# Redesigning an antibody Fv against V-type ATP synthase subunit F

The target is subunit F of a bacterial V-type ATP synthase: MHHKIAIIGPKDAVLGFKALGLEAHSALDKDQAIETLQKLAKKTIGEEGFEKPAYAIIFIVEDLAMQIPADDYKKVSAAVMPAIVPIPGPKGTTGFGLKRISKIVEQAVGSDILGDK

The starting Fv, numbered sequentially along its heavy (H:) and light (L:) chains, is: VH: EVQLQESGPSLVKPSQTLSLTCSVTGDSVTDGSWSWIRKFPGNKLEYMGYINLDGSTNYHPSLKSRISITRDTSKNQYYLQLNSVTTEDTATYYCARKYKGYWGQGTSVTVSS VL: DIVLTQSPATLSVTPGDSVSLSCRASQSISNHLHWYQQKSHESPRLLIKYASTLESGIPSRFSGSGSGTDFTLSINSVETEDFGMYFCQQNSQYPDTFGGGTKLEIK

In silico complex, binder last:
């Protein structure tokens, strides 16, 4: 399976997730977050006529997700894949955030996606 | 550098359709979100709507029944269409790069018999 | 719709004075408040984004503060090129809205 997992959020919150195989995307405000989300959600992989979404899951720090206008969020999250999943942001260190994200991903999708690097 | 330039008629008759073009240079129209904003006589500004980088649109509720924002990726342009205009639509119309603070010079449109 | 109320409507100052312009929102908009300058026959220029972040290329005499409902644009030592209209804009809740503006003019 060629699908990727991405995470969107402040640089401090997302950079460490590269070690878990997630594609980290920095966004400091809702405007950067929604533009990034739209770009990733429309990316595809595969052969012409048989394209599939490039991402299975896009995680987004919930503080940013909640600031996105509801109409824009609804449109980008309308498809089943990629799944757009808000997550709690880390409070303090990125190490705490990494543990939360790793647990959520393991519970939702299994180890096959987490190990794919 | 991103540059935006509005073009279109300066005079439109009531009940007709106002059509404006924004020409974009320095960025691709598919790589951003693009707005139309107007300034009425008396300096009141109204955010009319925008087209997202994925092609979806959001419109001001008061305009929703008569506004259309579209784009042409091959010409790197996006467009405003406002149907059934009245004298209340007289304004300076700006195109703008949403989220980035880049605005065009504006084009003055008068709706008059 | 979120109403932005700017005050004063007109502010007359001498170059070198320091001034503050007010923008008040009808409900909390967190820090989703932006400041624009517009001079006669020009397009608006973004000065401050997200209440306090200075846009690249804007002189450091401009600064912004506030969150929630009360926001301030400050200009330390006004220069002659600073005279014109100042608008606040919110993008917390669609539709985006603008304040009525403050005219900064020479005394």
């Amino acid at each position: 399976m060629h699908h990727k997992i991405a995470i969107i959020g402040p640089k401090d919150a997302v950079l460490g997730f590269k070690a878990l195989g997630l594609e980290a995307h920095s966004a400091l405000d809702k405007d950067q977050a929604i533009e990034t989300l739209q770009k990733l959600a429309k990316k595809t992989i595969g052969e012409e006529g048989f394209e599939k979404p490039a991402y299975a899951i896009i995680f987004i720090v919930e503080d940013l997700a909640m600031q996105i206008p509801a109409d824009d969020y609804k449109k980008v999250s309308a498809a089943v894949m990629p799944a757009i999943v808000p997550i709690p942001g880390p409070k303090g260190t990125t190490g705490f955030g990494l543990k939360r994200i790793s647990k959520i991903v393991e519970q939702a999708v299994g180890s096959d996606i987490l190990g794919d690097k | 550098e991103v540059q935006l330039q509005e073009s279109g008629p300066s005079l439109v008759k009531p009940s007709q359709t106002l059509s404006l073009t924004c020409s974009v240079t320095g960025d691709s129209v598919t790589d951003g979100s693009w707005s139309w904003i107007r300034k009425f006589p008396g300096n009141k500004l109204e955010y009319m709507g925008y087209i997202n980088l994925d092609g979806s649109t959001n419109y001001h509720p008061s305009l929703k029944s008569r506004i259309s924002i579209t784009r042409d990726t091959s010409k790197n342009q996006y467009y405003l269409q406002l149907n059934s205009v009245t004298t209340e639509d007289t304004a300076t119309y700006y195109c703008a790069r949403k989220y980035k603070g880049y605005w065009g010079q504006g084009t003055s449109v008068t709706v008059s018999s | 719709d979120i109403v932005l109320t700017q005050s004063p409507a007109t502010l007359s100052v001498t170059p070198g004075d320091s001034v503050s312009l007010s923008c008040r929102a009808s409900q909390s908009i967190s820090n989703h408040l932006h400041w624009y300058q517009q001079k006669s026959h020009e397009s608006p220029r973004l000065l401050i984004k997200y209440a306090s972040t200075l846009e690249s290329g804007i002189p450091s005499r401009f600064s912004g503060s506030g969150s929630g409902t009360d926001f301030t644009l400050s200009i330390n030592s006004v220069e002659t090129e600073d005279f014109g209209m100042y608008f606040c804009q919110q993008n917390s809740q669609y539709p985006d809205t603008f304040g009525g503006g403050t005219k900064l003019e020479i005394k």

Every structure and binding outcome here is a computational prediction, and none comes from an assay.

## H:L53 to N

With L to N at position H:53, the binder is predicted to hold the target far less firmly. H:L53, in CDR-H2, lies against the target's helical residues E35, Q38 and K39, whose side chains have nonpolar stems beneath their polar tips. The candidate cannot be placed reliably, perhaps because asparagine offers those stems too little hydrocarbon.

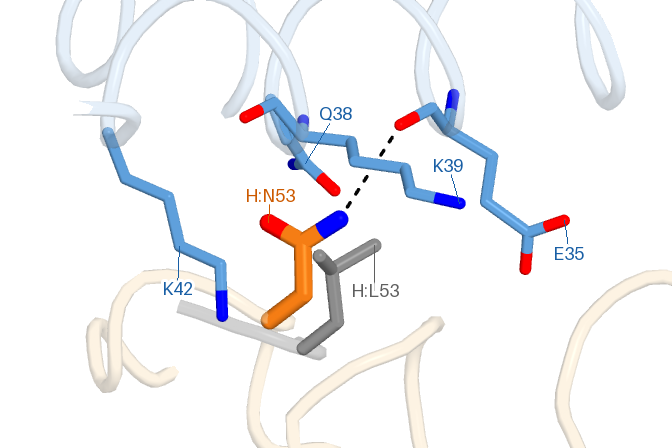
L to N at H:53 beside target E35, Q38, K39 and K42, with the old side chain gray, the new one orange and target residues blue. Here and below, any dashes link polar atoms that lie close in one sampled model; a bond that most other predictions lack is treated as absent in the text.

## H:L53 to F

Benchmarked against the starting design, the variant with L to F at position H:53 ranks far lower for predicted binding. Its placement is also uncertain. Phenylalanine is hydrophobic like leucine, so the likely difficulty is shape: a broad, rigid ring may not fit along the helix.

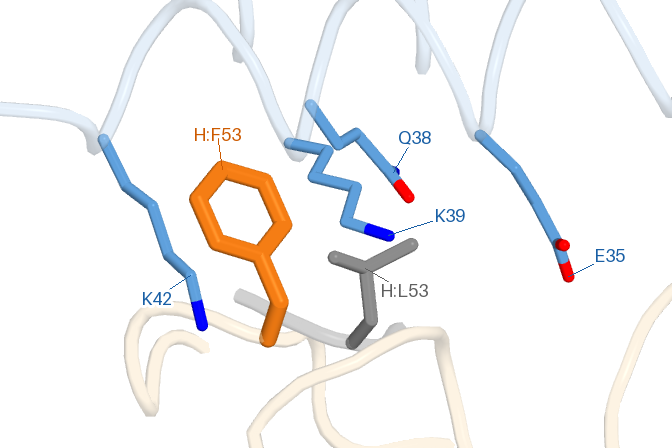
L to F at H:53 beside target E35, Q38, K39 and K42.

## H:R97 to L

The form with R to L at position H:97 performs far worse in the prediction than the starting design. H:R97, in CDR-H3, makes a salt bridge with target E35. No dependable complex emerges with leucine, which suggests that this carboxylate needs its positive partner.

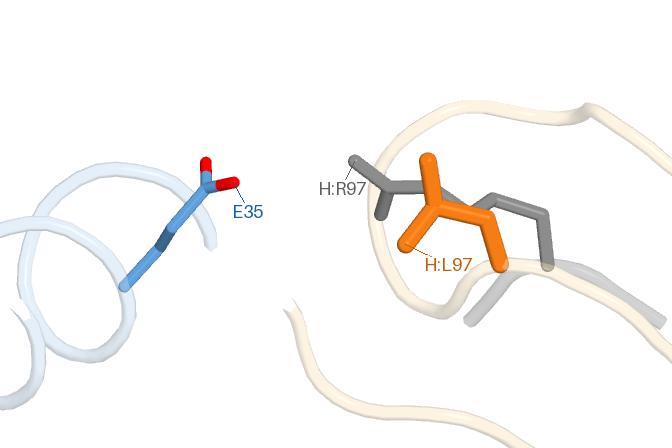
R to L at H:97 beside target E35.

## H:N58 to Y

When N to Y at position H:58 is modeled, the complex is stabilized, and this candidate becomes the best design so far. The asparagine, in CDR-H2, hydrogen-bonds to target D72, whereas the tyrosine makes no lasting contact.

Any benefit therefore seems indirect. H:K100 gains a salt bridge with E35, and L:Y94 settles against P69 and hydrogen-bonds to D72. These gains apparently outweigh the loss of H:Y50's packing on D72 and of H:N52's packing on Q38 and bond to D72.

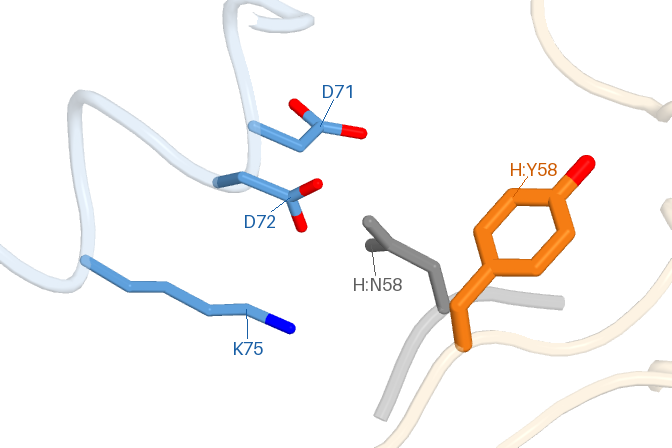
N to Y at H:58 beside target D71, D72 and K75.

## H:Y99 to I

Consider Y to I at position H:99. Relative to the best design so far, predicted affinity is sharply lowered. The CDR-H3 tyrosine rests on target D31, I34 and E35, and the isoleucine candidate finds no convincing orientation. With these particular neighbors, the smaller side chain may be unable to make up for the ring.

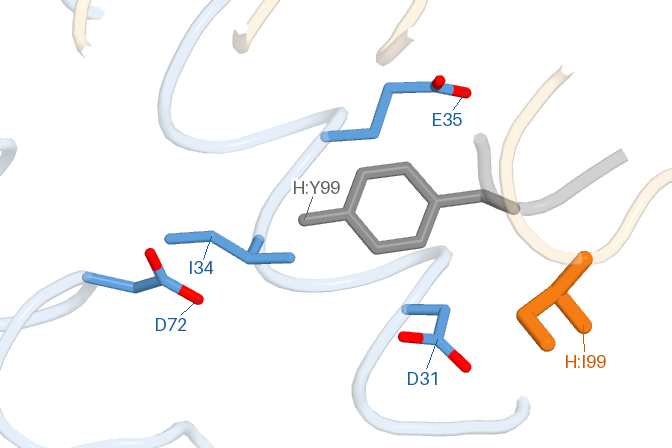
Y to I at H:99 with target D31, I34, E35 and D72.

## H:T30 to R and H:S56 to T

After T to R at position H:30 and S to T at position H:56, the modeled interface is plausibly about as stable as before. Position H:30, in CDR-H1, bonds to target K42 through its backbone, which arginine preserves. Serine and threonine at H:56 both merely graze K75. L:H32 loses a hydrogen bond to Q67 at little apparent cost. Neither substitution is kept.

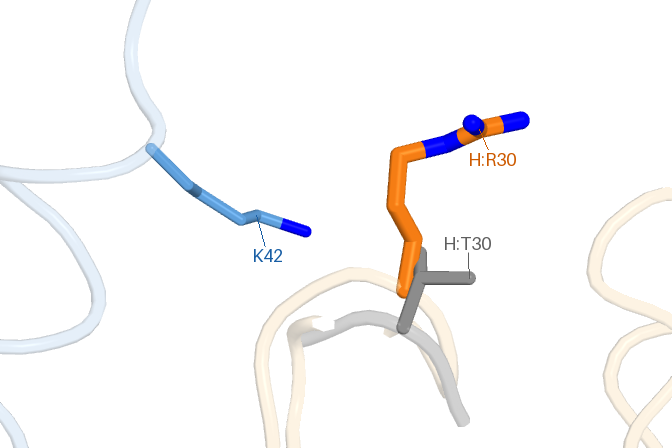
T to R at H:30 beside target K42.

## H:L53 to I, H:D54 to A and H:Y58 to I

With L to I at position H:53, D to A at H:54 and Y to I at H:58, the binder is expected to hold the target more firmly. All three are carried forward.

H:I53 keeps the leucine's current contacts with target Q38, K39 and K42 and also reaches E35. H:A54 brushes K42, and H:I58 lies against D71 and K75, where the old residues had no stable contacts. H:N52 trades its hydrogen bond to Q38 for packing. The H:K100 salt bridge disappears, but so does an unfavorable approach of H:R97 to K39. Broader nonpolar contact may explain the gain, though no substitution can be credited alone.

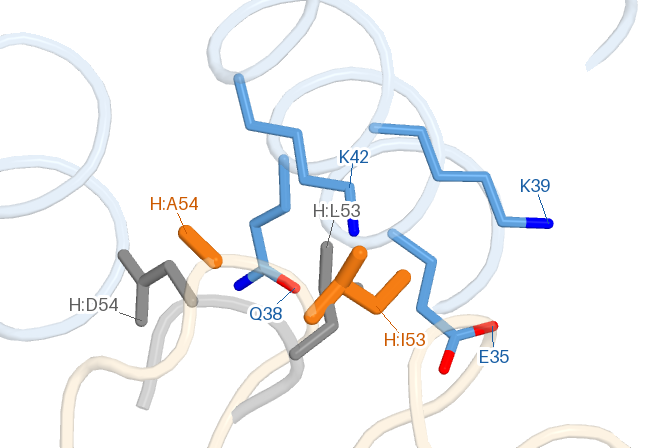
L to I at H:53 and D to A at H:54 beside target E35, Q38, K39 and K42.

## H:Y99 to I with the altered CDR-H2

Benchmarked against the best design so far, the variant with Y to I at position H:99 ranks higher for predicted binding and replaces it. The binder shifts, and H:I99 covers target D31, Q32 and E35, exchanging the tyrosine's contact with I34 for Q32. H:N52 and H:S56 gain hydrogen bonds to D72, and the H:I53 backbone gains one to Q38. Meanwhile, H:Y50 loses its bond to D72, H:I58 leaves K75, and L:H32 leaves K30.

This same substitution fared very poorly before CDR-H2 changed at H:53, H:54 and H:58. The altered loop plausibly permits a binding position that suits isoleucine, so a substitution's value can depend on another loop.

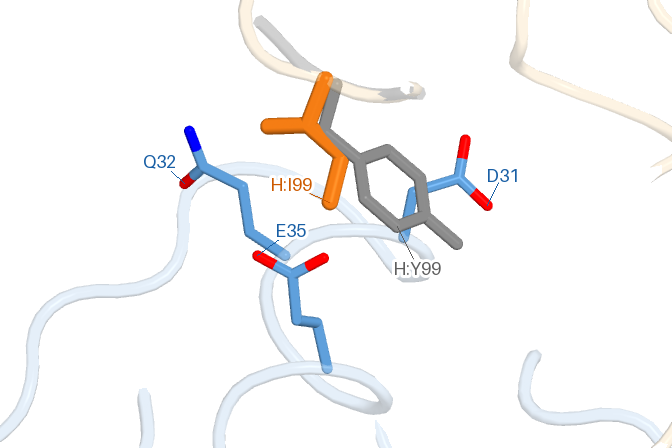
Y to I at H:99 beside target D31, Q32 and E35, with the old binder laid onto the new pose.

## L:H32 to N

The form with H to N at position L:32 is computed to perform far worse than the best design so far. The CDR-L1 histidine hydrogen-bonds to the backbone of target L28 and rests against D29, both in a loop. The variant's placement is unresolved. Asparagine can form hydrogen bonds too, but may lack the ring's reach and packing surface.

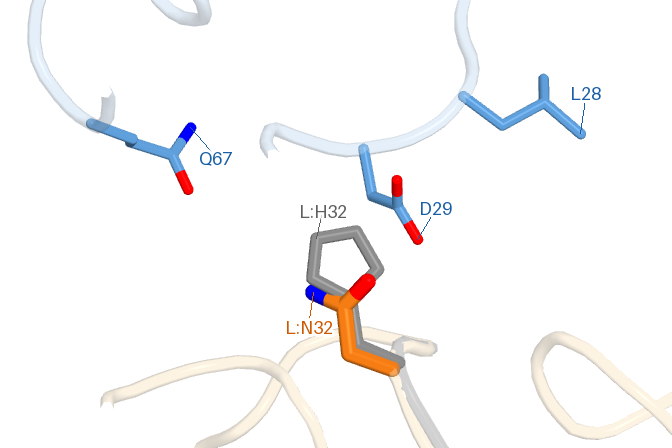
H to N at L:32 with target L28, D29 and Q67, the variant laid onto the earlier design's pose.

## H:S56 to N, H:I99 to H and L:N91 to T

When S to N at position H:56, I to H at H:99 and N to T at L:91 are modeled together, the complex is strongly destabilized. Before the change, H:S56 hydrogen-bonds to target D72 and K75, H:I99 covers D31, Q32 and E35, and L:N91, in CDR-L3, bonds to D29, D31 and, through a backbone contact, K30. No trustworthy structure results, and any of the three substitutions could be responsible.

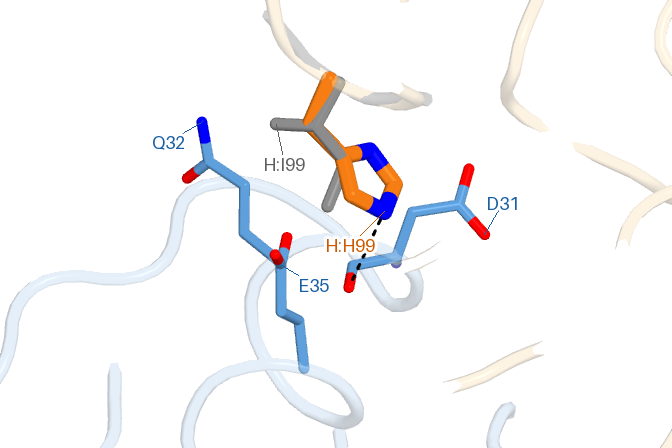
I to H at H:99 beside target D31, Q32 and E35.

## H:A54 to N and H:I99 to Y

Consider A to N at position H:54 with I to Y at H:99. Predicted affinity is lowered relative to the best design so far. The binder shifts again: H:Y99 returns to target D31, I34 and E35, and H:N54 skims K75 and V76, whereas alanine skimmed Q38.

H:S33 and H:N52 gain hydrogen bonds to Q38, and H:Y50 regains D72. Lost are H:N52's bond to D72 and the backbone bonds of H:S33 to E35 and H:I53 to Q38. The result fits a preference for isoleucine in this background, although H:N54 may contribute.

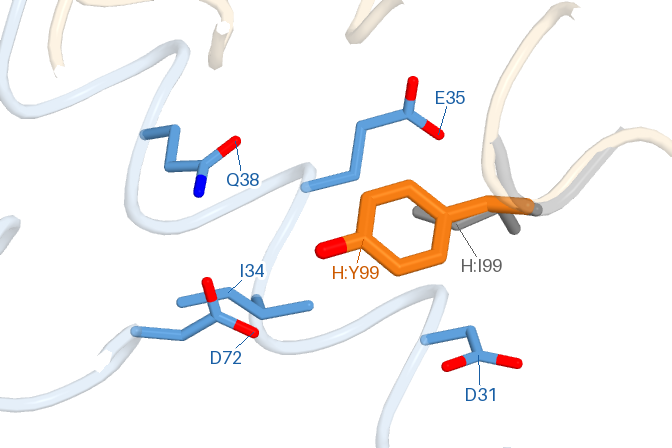
I to Y at H:99 with target D31, I34, E35, Q38 and D72, the old binder laid onto the new pose.

## H:A54 to G, H:I58 to E and L:Y50 to F

After A to G at position H:54, I to E at H:58 and Y to F at L:50, the modeled interface is plausibly less stable. H:G54 gains a backbone hydrogen bond to target K75. H:E58 loses isoleucine's light touch on D72, an aspartate that could repel it. In CDR-L2, L:F50 still lies against L28, D29 and Q32 but lacks the hydroxyl that bonded to the latter two. Either the added charge or the missing hydroxyl could account for the decline.

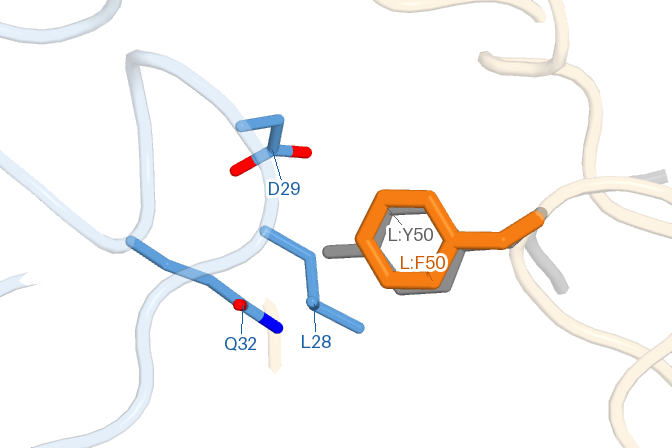
Y to F at L:50 beside target L28, D29 and Q32.

## H:S33 to T

With S to T at position H:33, the binder is predicted to hold the target about as firmly, and serine stays. Threonine preserves this CDR-H1 position's backbone bond to target E35 and adds a side-chain bond. That may be worth little because H:R97 already pairs with the carboxylate.

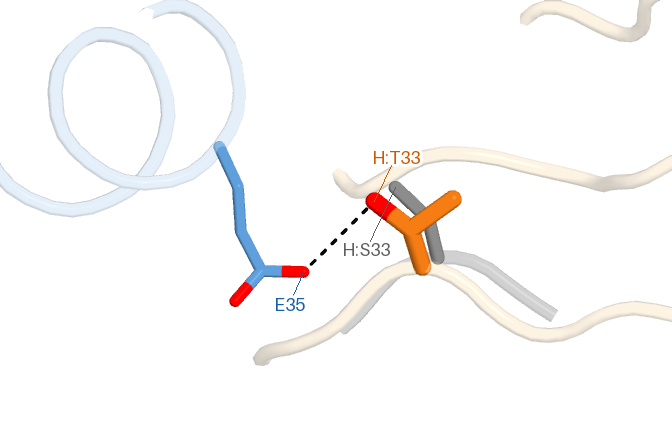
S to T at H:33 beside target E35.

## H:I99 to H and L:Y94 to H

Benchmarked against the best design so far, the variant with I to H at position H:99 and Y to H at L:94 ranks far lower for predicted binding. H:H99 keeps target D31 but loses Q32 and E35. In CDR-L3, L:H94 gives up the tyrosine's packing on K30 and P69 and its hydrogen bond to D31. L:H32 also loses its bond to L28. The cost probably reflects these combined losses and cannot be assigned to one histidine.

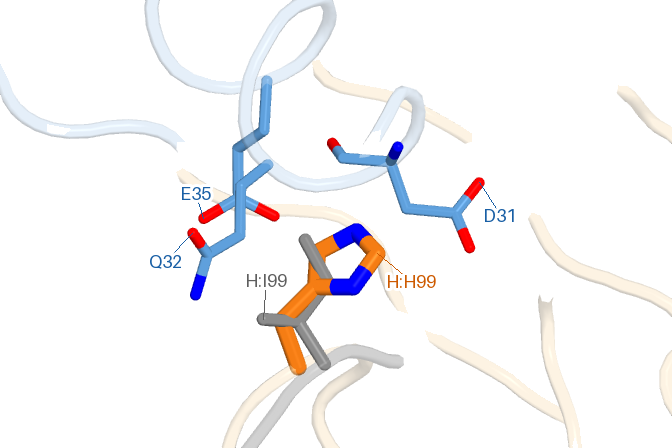
I to H at H:99 beside target D31, Q32 and E35.

## H:D31 to L

The form with D to L at position H:31 performs far worse in the prediction than the best design so far. H:D31, in CDR-H1, makes a salt bridge with target K42. Leucine cannot, and the candidate has no well-defined binding position, suggesting that this charge pair helps anchor the Fv.

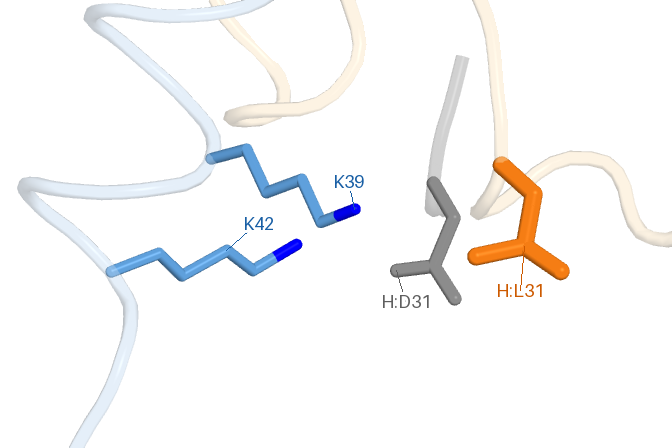
D to L at H:31 beside target K39 and K42.

## H:I58 to Y and H:K100 to G

When I to Y at position H:58 and K to G at H:100 are modeled, the complex is stabilized, and both are kept. Where isoleucine only grazed target D72, H:Y58 lies against P69 and D72 and hydrogen-bonds to D72. Neither residue at H:100 makes a lasting contact, and H:I53 loses its backbone bond to Q38. The tyrosine is the visible explanation, but glycine may also help by changing the flexibility of CDR-H3.

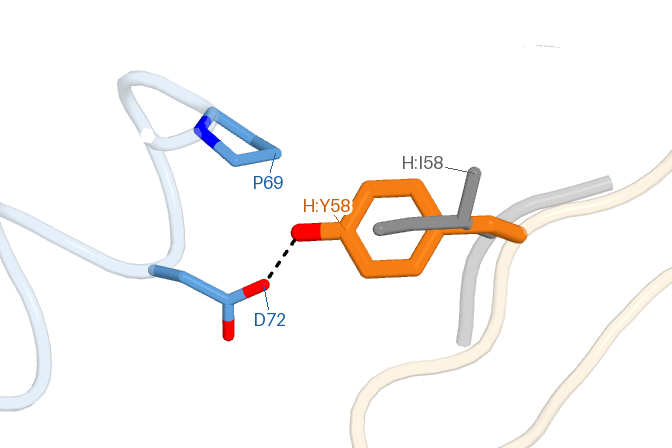
I to Y at H:58 beside target P69 and D72.

## The resulting design

The last candidate is the best overall, with a confidently modeled interface and far better predicted binding than the start. It carries H:I53, H:A54, H:Y58, H:I99 and H:G100.

Its sequence is: VH: EVQLQESGPSLVKPSQTLSLTCSVTGDSVTDGSWSWIRKFPGNKLEYMGYINIAGSTYYHPSLKSRISITRDTSKNQYYLQLNSVTTEDTATYYCARKIGGYWGQGTSVTVSS VL: DIVLTQSPATLSVTPGDSVSLSCRASQSISNHLHWYQQKSHESPRLLIKYASTLESGIPSRFSGSGSGTDFTLSINSVETEDFGMYFCQQNSQYPDTFGGGTKLEIK

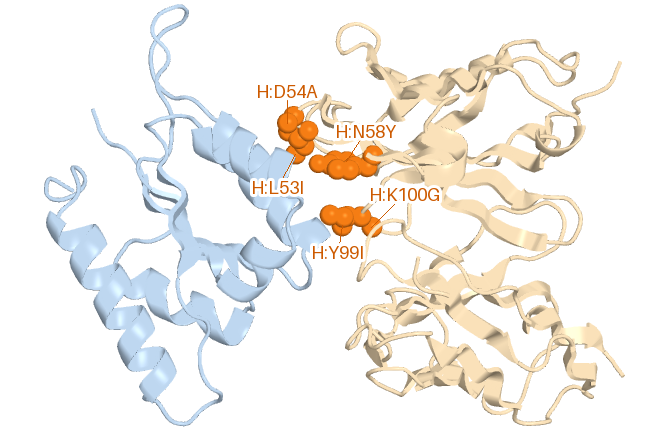
The whole final complex, with the target pale blue, the binder pale orange and side chains that differ from the start as orange spheres.

## What this target wants from a binder

Along the target helix running from K30 to K42, the predictions favor complementary charges combined with aliphatic packing. Keep H:R97 opposite E35 and H:D31 opposite K42. H:K98 also pairs with target D31, though it was never varied. Use a branched aliphatic residue at H:53, and isoleucine at H:99 provided CDR-H2 carries the accompanying substitutions.

Around target P69, D72 and K75, the predictions favor neutral hydrogen-bonding side chains at H:N52, H:S56 and H:Y58, with the tyrosine also supplying packing. Near target L28 to Q32, they favor retaining L:H32, L:Y50, L:N91 and L:Y94, although only L:H32 was changed alone.

Avoid leucine in place of H:D31 or H:R97, asparagine or phenylalanine at H:53, and asparagine at L:32. Histidine at H:99 and glutamate at H:58 are also suspect, but appear only alongside other substitutions.